# Minibinder variants against Immunity protein 22

The target is Immunity protein 22 of a polymorphic toxin system from the Chryseobacterium group.

Target sequence: MKIDISYIGKITIKSLRDYILDNELEDEKVIILNKYNFDDIILEHLSTYKESAKFPYYIIGTLIEEDPFSRISLNRIGVINDYDYDFDYNNEDSDLNFY

Starting binder sequence: SYERYKRNLKLLKRVMRYNREIMDNLIGMHEIVLVLESGDMTHEEFAEYLRSIGLVVTEEMIRQ

Computed backbone of the complex, before any changes:
Amino acid sequence: MKIDISYIGKITIKSLRDYILDNELEDEKVIILNKYNFDDIILEHLSTYKESAKFPYYIIGTLIEEDPFSRISLNRIGVINDYDYDFDYNNEDSDLNFY
Amino acid sequence: SYERYKRNLKLLKRVMRYNREIMDNLIGMHEIVLVLESGDMTHEEFAEYLRSIGLVVTEEMIRQ
């Protein structure tokens, strides 16, 4: 699985939303975050909207998840295509765990 | 329905991109998302809802 890593400055609900809009992220994209950045987003949701975040967590249709691989550095975001495993036709010469 | 949700979500994103300055100061952004997620509105109804709260929604945005 290829993960596109980006630096967007401070990671907030607003900056994630702006990134999604500016990059025209399709519905199939998932943003994965370092645990600390993810927890900060969930706390920001609570403090901003006065309610607990619901899971799975979305910002304008884009799924936001904690990085399950612990490979996304603090203050970076990872973007993956959850359907492009597609890879189905381009992953054959990779040693990925998926086929 | 999910198809209505998806179509309205695409409209919302187009509207937000065009109205960026207003969106930075918009009270009720969370409420817009709740309305979208309820799935209760047709595409035309959602467009009129967005206009009613002060956003510019063009016919081109609706048709895409």

All structures and binding effects here are computed rather than measured, and may be mistaken.

## L9Q+R20L

The L9Q+R20L variant, modelled in complex with the target, is seemingly a much weaker binder than the starting design, which remains the running best. Originally, L9 in binder helix 1 rests against target loop residue G61, while R20 in helix 2 lies over target L21 and forms a salt bridge with D22. The variant cannot be placed reliably on the target. Making a nonpolar contact polar and removing a charge pair could each contribute.

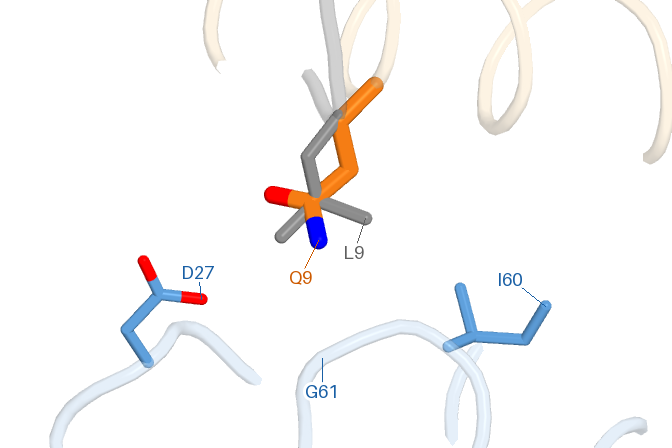
L9Q near target D27, I60 and G61, with the old side chain in gray, the new one in orange and target residues in blue. Each close-up shows one of several predicted models, with close polar atoms joined by dashes; only those that persist from model to model count as bonds in the text.

## K13R+M23F

With K13R+M23F, the binder is predicted to hold the target more firmly, and this becomes the running best. In helix 1, K13 touches target L21 and I60 and hydrogen-bonds to the L25 backbone. R13 keeps the L21 contact and the L25 bond, adding bonds to the I60 backbone and T62; its branched guanidinium group plausibly suits this cluster of acceptors. In helix 2, M23 only grazes target R17, whereas F23 bonds to it through the binder backbone.

Elsewhere, binder R17 gains a salt bridge with target E24, binder D24 gains one with target R17, and binder L26 meets target T48. Neither mutation can take sole credit.

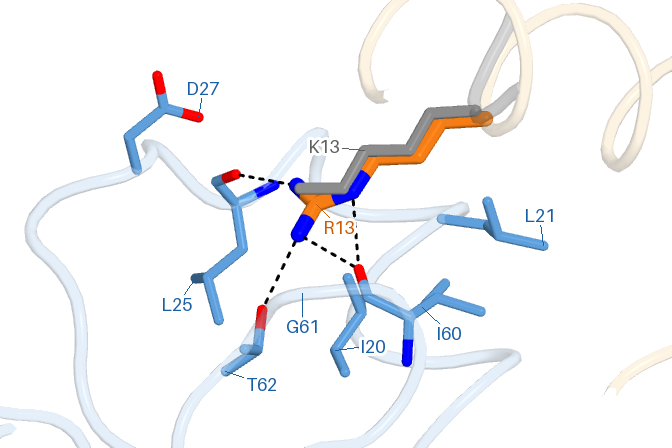
K13R among target L21, L25, I60 and T62.

## R17E+I27V

R17E+I27V appears strongly detrimental to predicted binding and is dropped. Binder R17, in helix 1, lies against target L21 and pairs with E24. Glutamate loses these contacts and puts a negative charge near target D22, where repulsion is likely. In helix 3, shortening I27 to valine also removes its steady contact with target Y49.

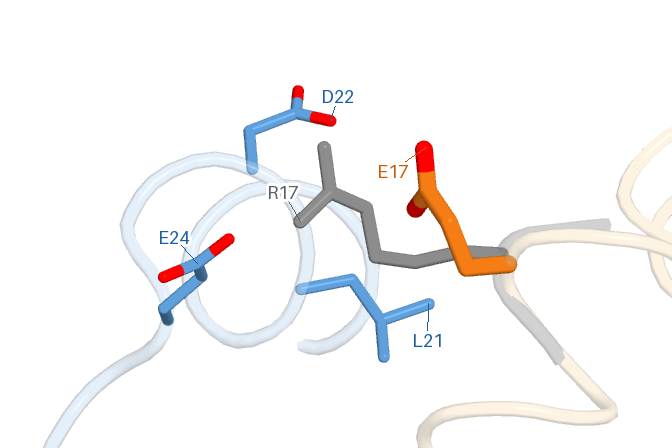
Binder R17E beside target L21, D22 and E24.

## R13K+F23Y

The R13K+F23Y variant is expected to bind the target less avidly than the running best, which stands. Binder K13 still bonds to the target I60 backbone, but no longer to L25 or T62. Binder Y23 loses the backbone bond to target R17, and binder L26 stops packing against target Y49. The cost could come from either mutation.

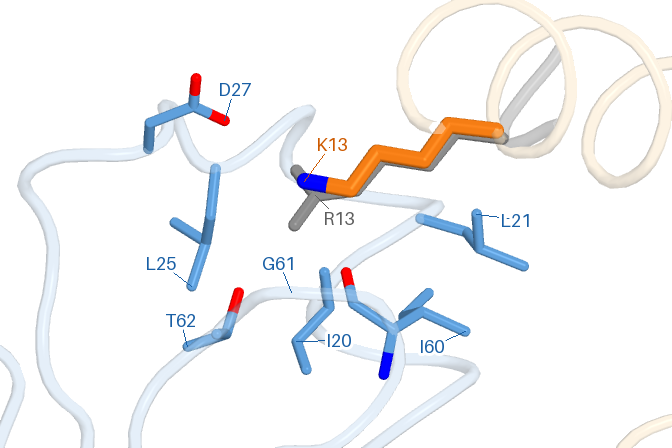
R13K with target L21, L25, I60 and T62.

## L9F+L26F

Modelled with the target, L9F+L26F is seemingly a far weaker binder and is not kept. Binder L9 sits against target G61, while L26 in helix 3 nestles among target I13, T48 and Y49 and bonds to Y49 through its backbone. No dependable bound arrangement emerges for the variant. Phenylalanine preserves hydrophobicity, so its bulk or flat shape may be the difficulty at one or both sites.

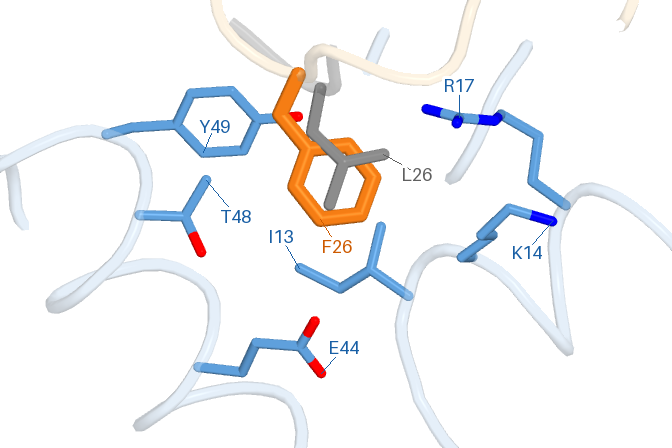
L26F near target I13, T48 and Y49.

## R20E+F23L

With R20E+F23L, the binder is computed to hold the target much less firmly, so the running best stays. Reversing the charge at binder position 20 removes the salt bridge with target D22. L23 retains the backbone bond to target R17 and adds packing against that residue and L21. However, binder D24 loses its bridge to target R17, and binder L26 loses its hold on Y49. The new packing apparently cannot offset these losses.

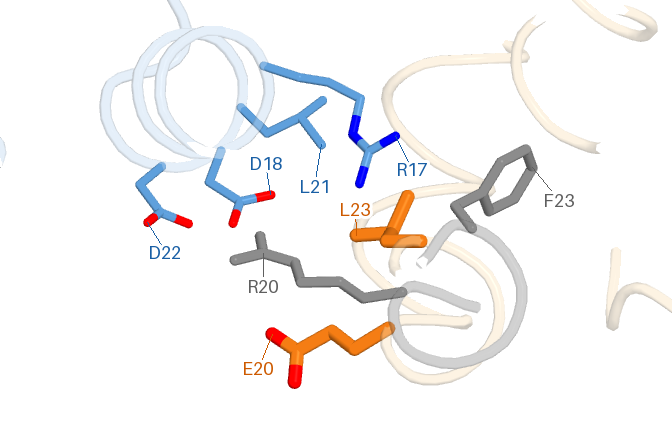
R20E and F23L beside target R17, D18, L21 and D22.

## R17E+D24N

R17E+D24N appears highly detrimental to modelled binding and is discarded. Binder E17 again gives up the pairing with target E24 and sits near the like-charged D22. In helix 2, neutral N24 still touches target K14 but lacks aspartate's salt bridges to target K14 and R17. Both mutations erode charge complementarity, at an acidic patch and a basic patch respectively.

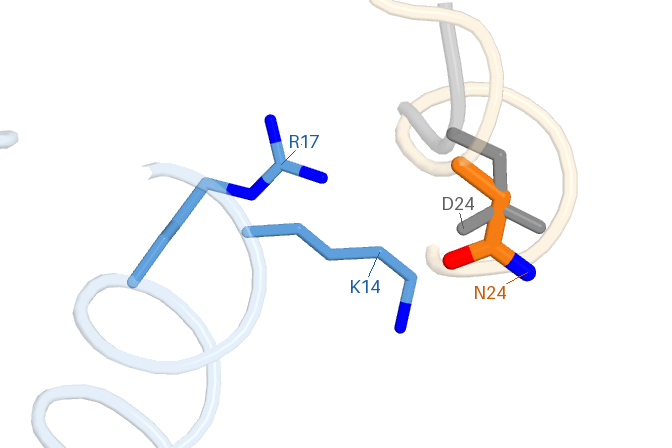
D24N next to target K14 and R17.

## M16Q+I27T

The M16Q+I27T variant is predicted to bind far less avidly than the running best and is set aside. M16 in binder helix 1 lies across target R17, L21 and I60, and binder I27 leans on target Y49. Both replacements bring polar groups to largely nonpolar contacts, which may make burial less favorable. The variant's placement is too uncertain to show what either new side chain does.

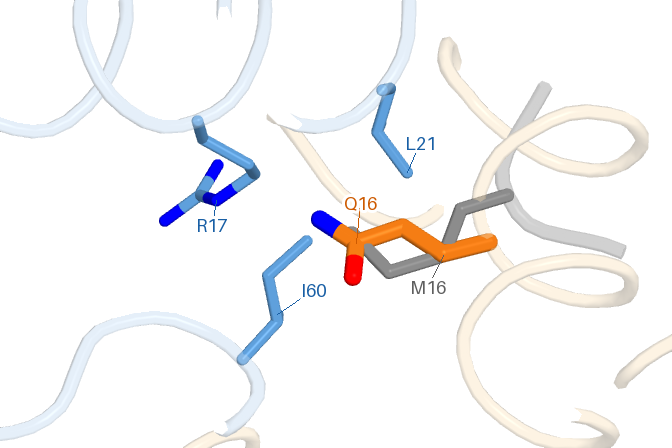
M16Q among target R17, L21 and I60.

## R13K+I27L

The modelled R13K+I27L variant is seemingly a weaker binder and is not carried forward. Binder L27 preserves the contact with target Y49, and binder L9 gains one with I60. K13 touches target L21 and I60 but makes none of arginine's hydrogen bonds. That is the most visible loss, although the change of shape at position 27 may also matter.

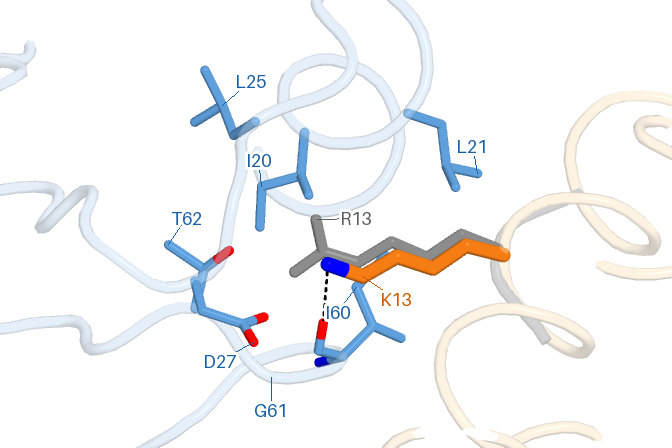
R13K near target L21, L25, I60 and T62.

## R17V+F23H

With R17V+F23H, the binder is expected to hold the target much less firmly, and both mutations are dropped. Binder V17 keeps contact with target L21 but loses E24. H23 keeps the backbone bond to target R17, adds a hydrogen bond to D18 and touches L21, while binder D24 loses its bridge to target R17. The lost charge pairs may outweigh what histidine adds, though the two mutations cannot be separated.

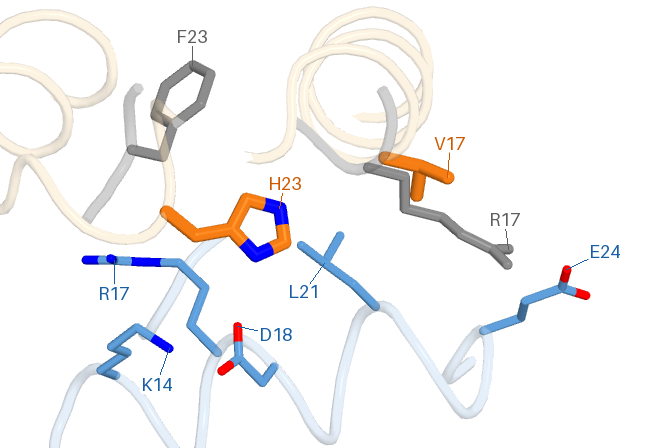
Binder R17V and F23H with target R17, D18, L21 and E24.

## R13L+D24Y

R13L+D24Y appears severely detrimental to computed binding, leaving the running best unchanged. The variant has no trustworthy position on the target, so any explanation rests on chemistry. A leucine side chain cannot supply the hydrogen bonds that binder R13 makes to target L25, I60 and T62. Tyrosine is bulky and lacks the charge that pairs binder D24 with target K14 and R17.

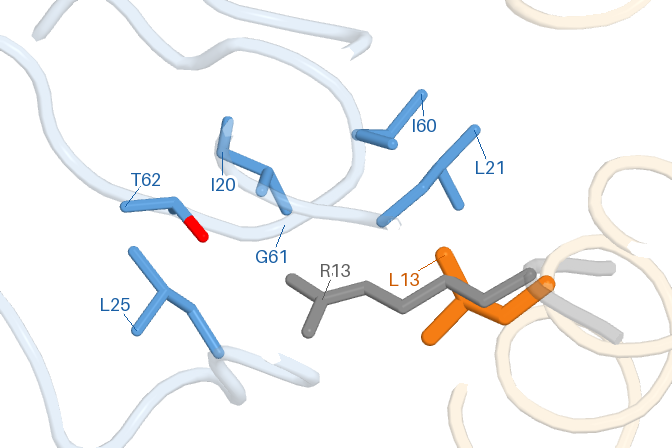
R13L beside target L21, L25, I60 and T62.

## R13K+S38E

The R13K+S38E variant is predicted to bind less avidly than the running best and is not kept. Position 38, in binder helix 3, makes no lasting target contact as either residue. K13 bonds to the target L25 and I60 backbones but misses T62, and binder L9 loses target G61. This points more directly to a preference for arginine at position 13, though an indirect effect of the added negative charge remains possible.

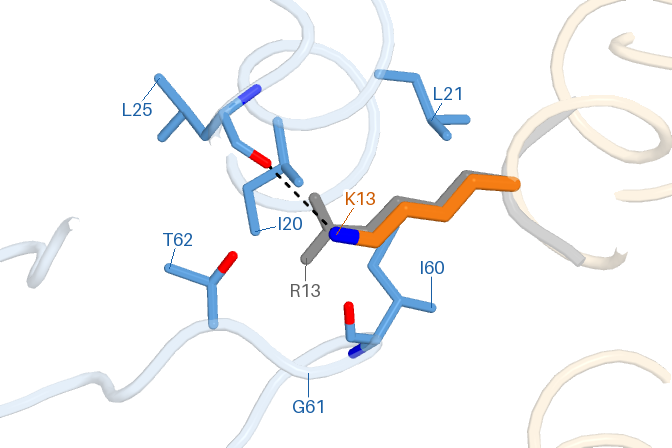
R13K with target L25, I60, G61 and T62.

## K10R+L26Q

In the modelled complex, K10R+L26Q is seemingly a weaker binder, so the running best holds. In binder helix 1, R10 turns lysine's glancing contact with target D27 into a salt bridge. Q26 stays against target T48 and Y49 but loses I13 and the backbone bond to Y49. Leucine's nonpolar fit may be worth more than the new charge pair.

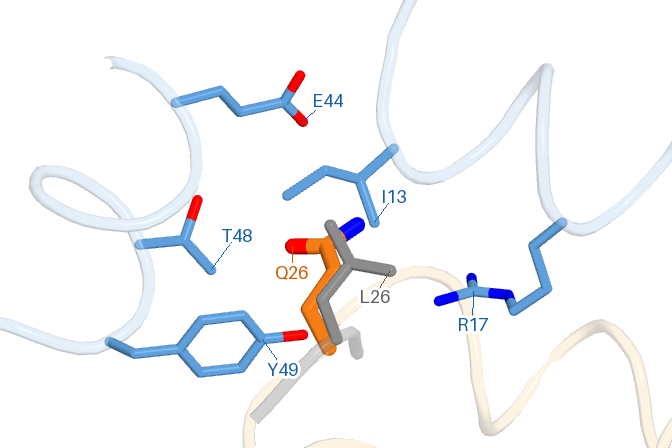
L26Q among target I13, T48 and Y49.

## F23E+H30R

With F23E+H30R, the binder is computed to hold the target less firmly, and neither mutation is retained. H30 in binder helix 3 touches target Y49 and hydrogen-bonds to E51; arginine keeps the Y49 contact and forms a salt bridge with E51. E23 loses the backbone bond and only brushes target R17, despite their opposite charges. Side chain 23 may help position the binder backbone, but a cost from R30 cannot be excluded.

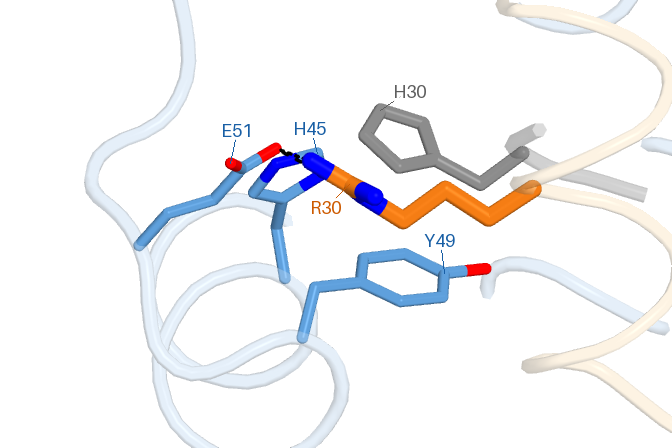
H30R near target H45, Y49 and E51.

## K10R+R13K

K10R+R13K appears detrimental to predicted binding and is dropped. This time binder R10 merely skims target D27, so its earlier salt bridge is not dependable. K13 touches target L21 and I60 without hydrogen bonding, and binder L26 loses its packing against target T48 and Y49. Each design with lysine at position 13 has lacked the T62 bond, suggesting that arginine's reach matters.

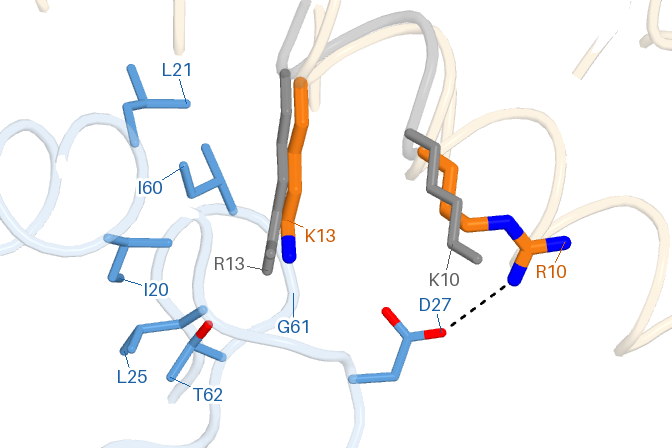
K10R and R13K beside target L25, D27, I60 and T62.

## R20V+I27T

The R20V+I27T variant is expected to bind much less avidly than the running best and is discarded. Short, uncharged V20 cannot replace the binder's salt bridge with target D22, and the smaller, more polar T27 no longer sits steadily on target Y49. Binder M29 also loses contact with target R17. Loosening helices 2 and 3 together may account for the size of the drop.

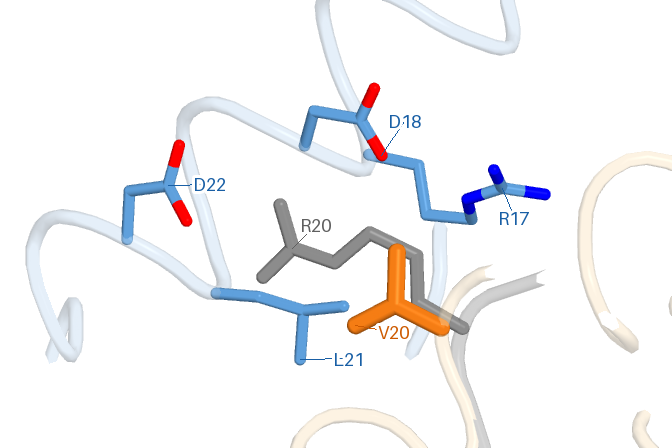
R20V near target R17, D18, L21 and D22.

## K6R+I22A

The K6R+I22A variant, modelled with the target, is seemingly a stronger binder and becomes the running best. R6 in binder helix 1 lies against target D27 and forms a salt bridge with it, just as lysine does. Position 22 in binder helix 2 has no persistent target contact before or after.

Binder L9 gains target I60 and binder I27 gains T48, while the salt bridges from binder R17 and D24 disappear. Those bridges therefore seem dispensable in this setting. A small shift toward better packing is possible, but the contacts do not clearly explain the gain.

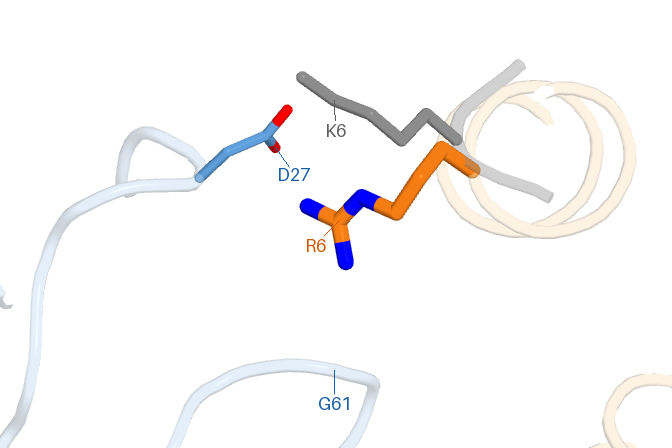
K6R beside target D27 and G61.

## G39K+I53R

With G39K+I53R, the binder is predicted to hold the target more firmly still, and both mutations join the running best. Neither binder site, 39 in a loop or 53 in helix 4, steadily touches the target before or after. Binder M29 gains contact with target I60, and binder L26 loses one with target K14. Direct contacts leave the result unexplained. Added positive charge might favor this acidic target, or the mutations might subtly alter the binder's fold.

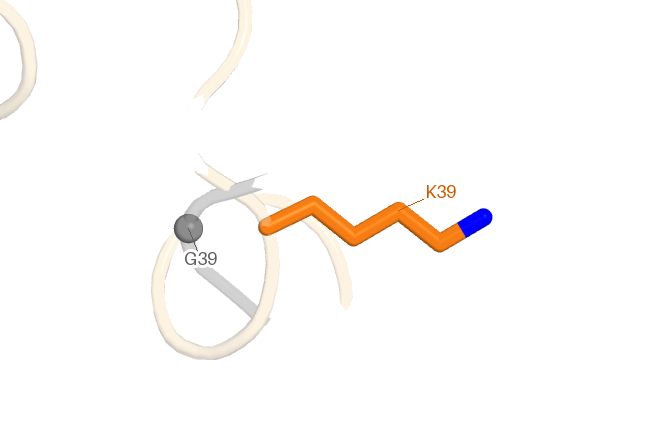
G39K, with no target residue close enough to be drawn.

## F23Y+L26Y

F23Y+L26Y appears strongly detrimental to modelled binding and is not adopted. As before, binder Y23 loses the backbone bond to target R17. Y26 makes only marginal contact with target K14, T48 and Y49, giving up leucine's fit against I13 and its backbone bond to Y49. Binder R17 regains its bridge with target E24, evidently without compensating. Together with the L26F variant, this suggests that an aromatic ring fits poorly at position 26, though neither mutation is tested alone.

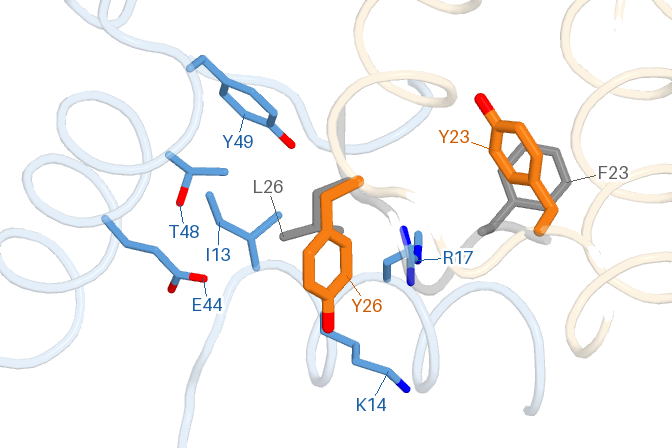
F23Y and L26Y near target I13, K14, R17, T48 and Y49.

## The overall best design

The best design carries K6R+K13R+I22A+M23F+G39K+I53R. It is predicted to bind far better than the starting design, and its interface is modelled with confidence.

Final binder sequence: SYERYRRNLKLLRRVMRYNREAFDNLIGMHEIVLVLESKDMTHEEFAEYLRSRGLVVTEEMIRQ

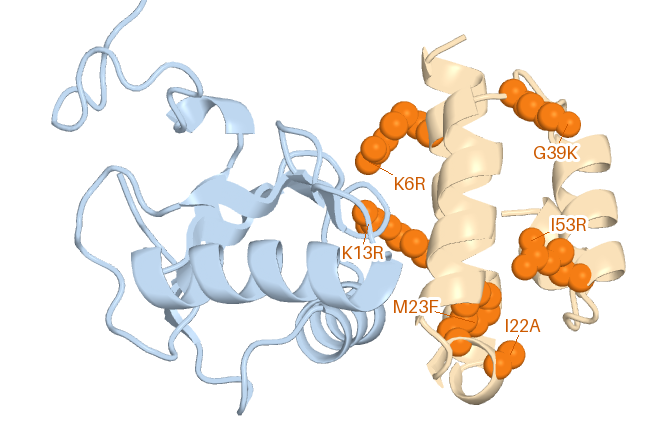
The whole final complex, with the target in pale blue, the binder in pale orange and side chains that differ from the start as orange spheres.

## What this target wants from a binder

Because the mutations come in pairs, preferences at single positions are inferences. Along binder helices 1 and 2, the predictions favor long, positive side chains facing the target's acidic residues: R6 and K10 at target D27, R17 near E24, and R20 at D18 and D22. The most consistently supported choice is arginine at binder position 13, bonding to target T62 and the L25 and I60 backbones.

The predictions also favor nonpolar, nonaromatic side chains for packing. Binder L9 covers target G61, and binder M16 and M29 meet target R17 and I60, with M16 also reaching L21. Binder L26 and I27 sit against target T48 and Y49, with L26 extending to I13. Alongside these, binder F23 bonds to target R17 through its backbone, and binder H30 engages target Y49 and E51. Aspartate remains the safer choice at binder position 24, although its salt bridges do not persist, and positive charge away from the interface may help.

The predictions disfavor variants with acidic or aliphatic residues at binder positions 17 and 20, lysine or leucine at 13, polar replacements at 9, 16, 26 and 27, aromatic rings at 9 and 26, or tyrosine at 23. A new salt bridge or hydrogen bond is no assurance of better predicted binding when existing contacts are lost along with it.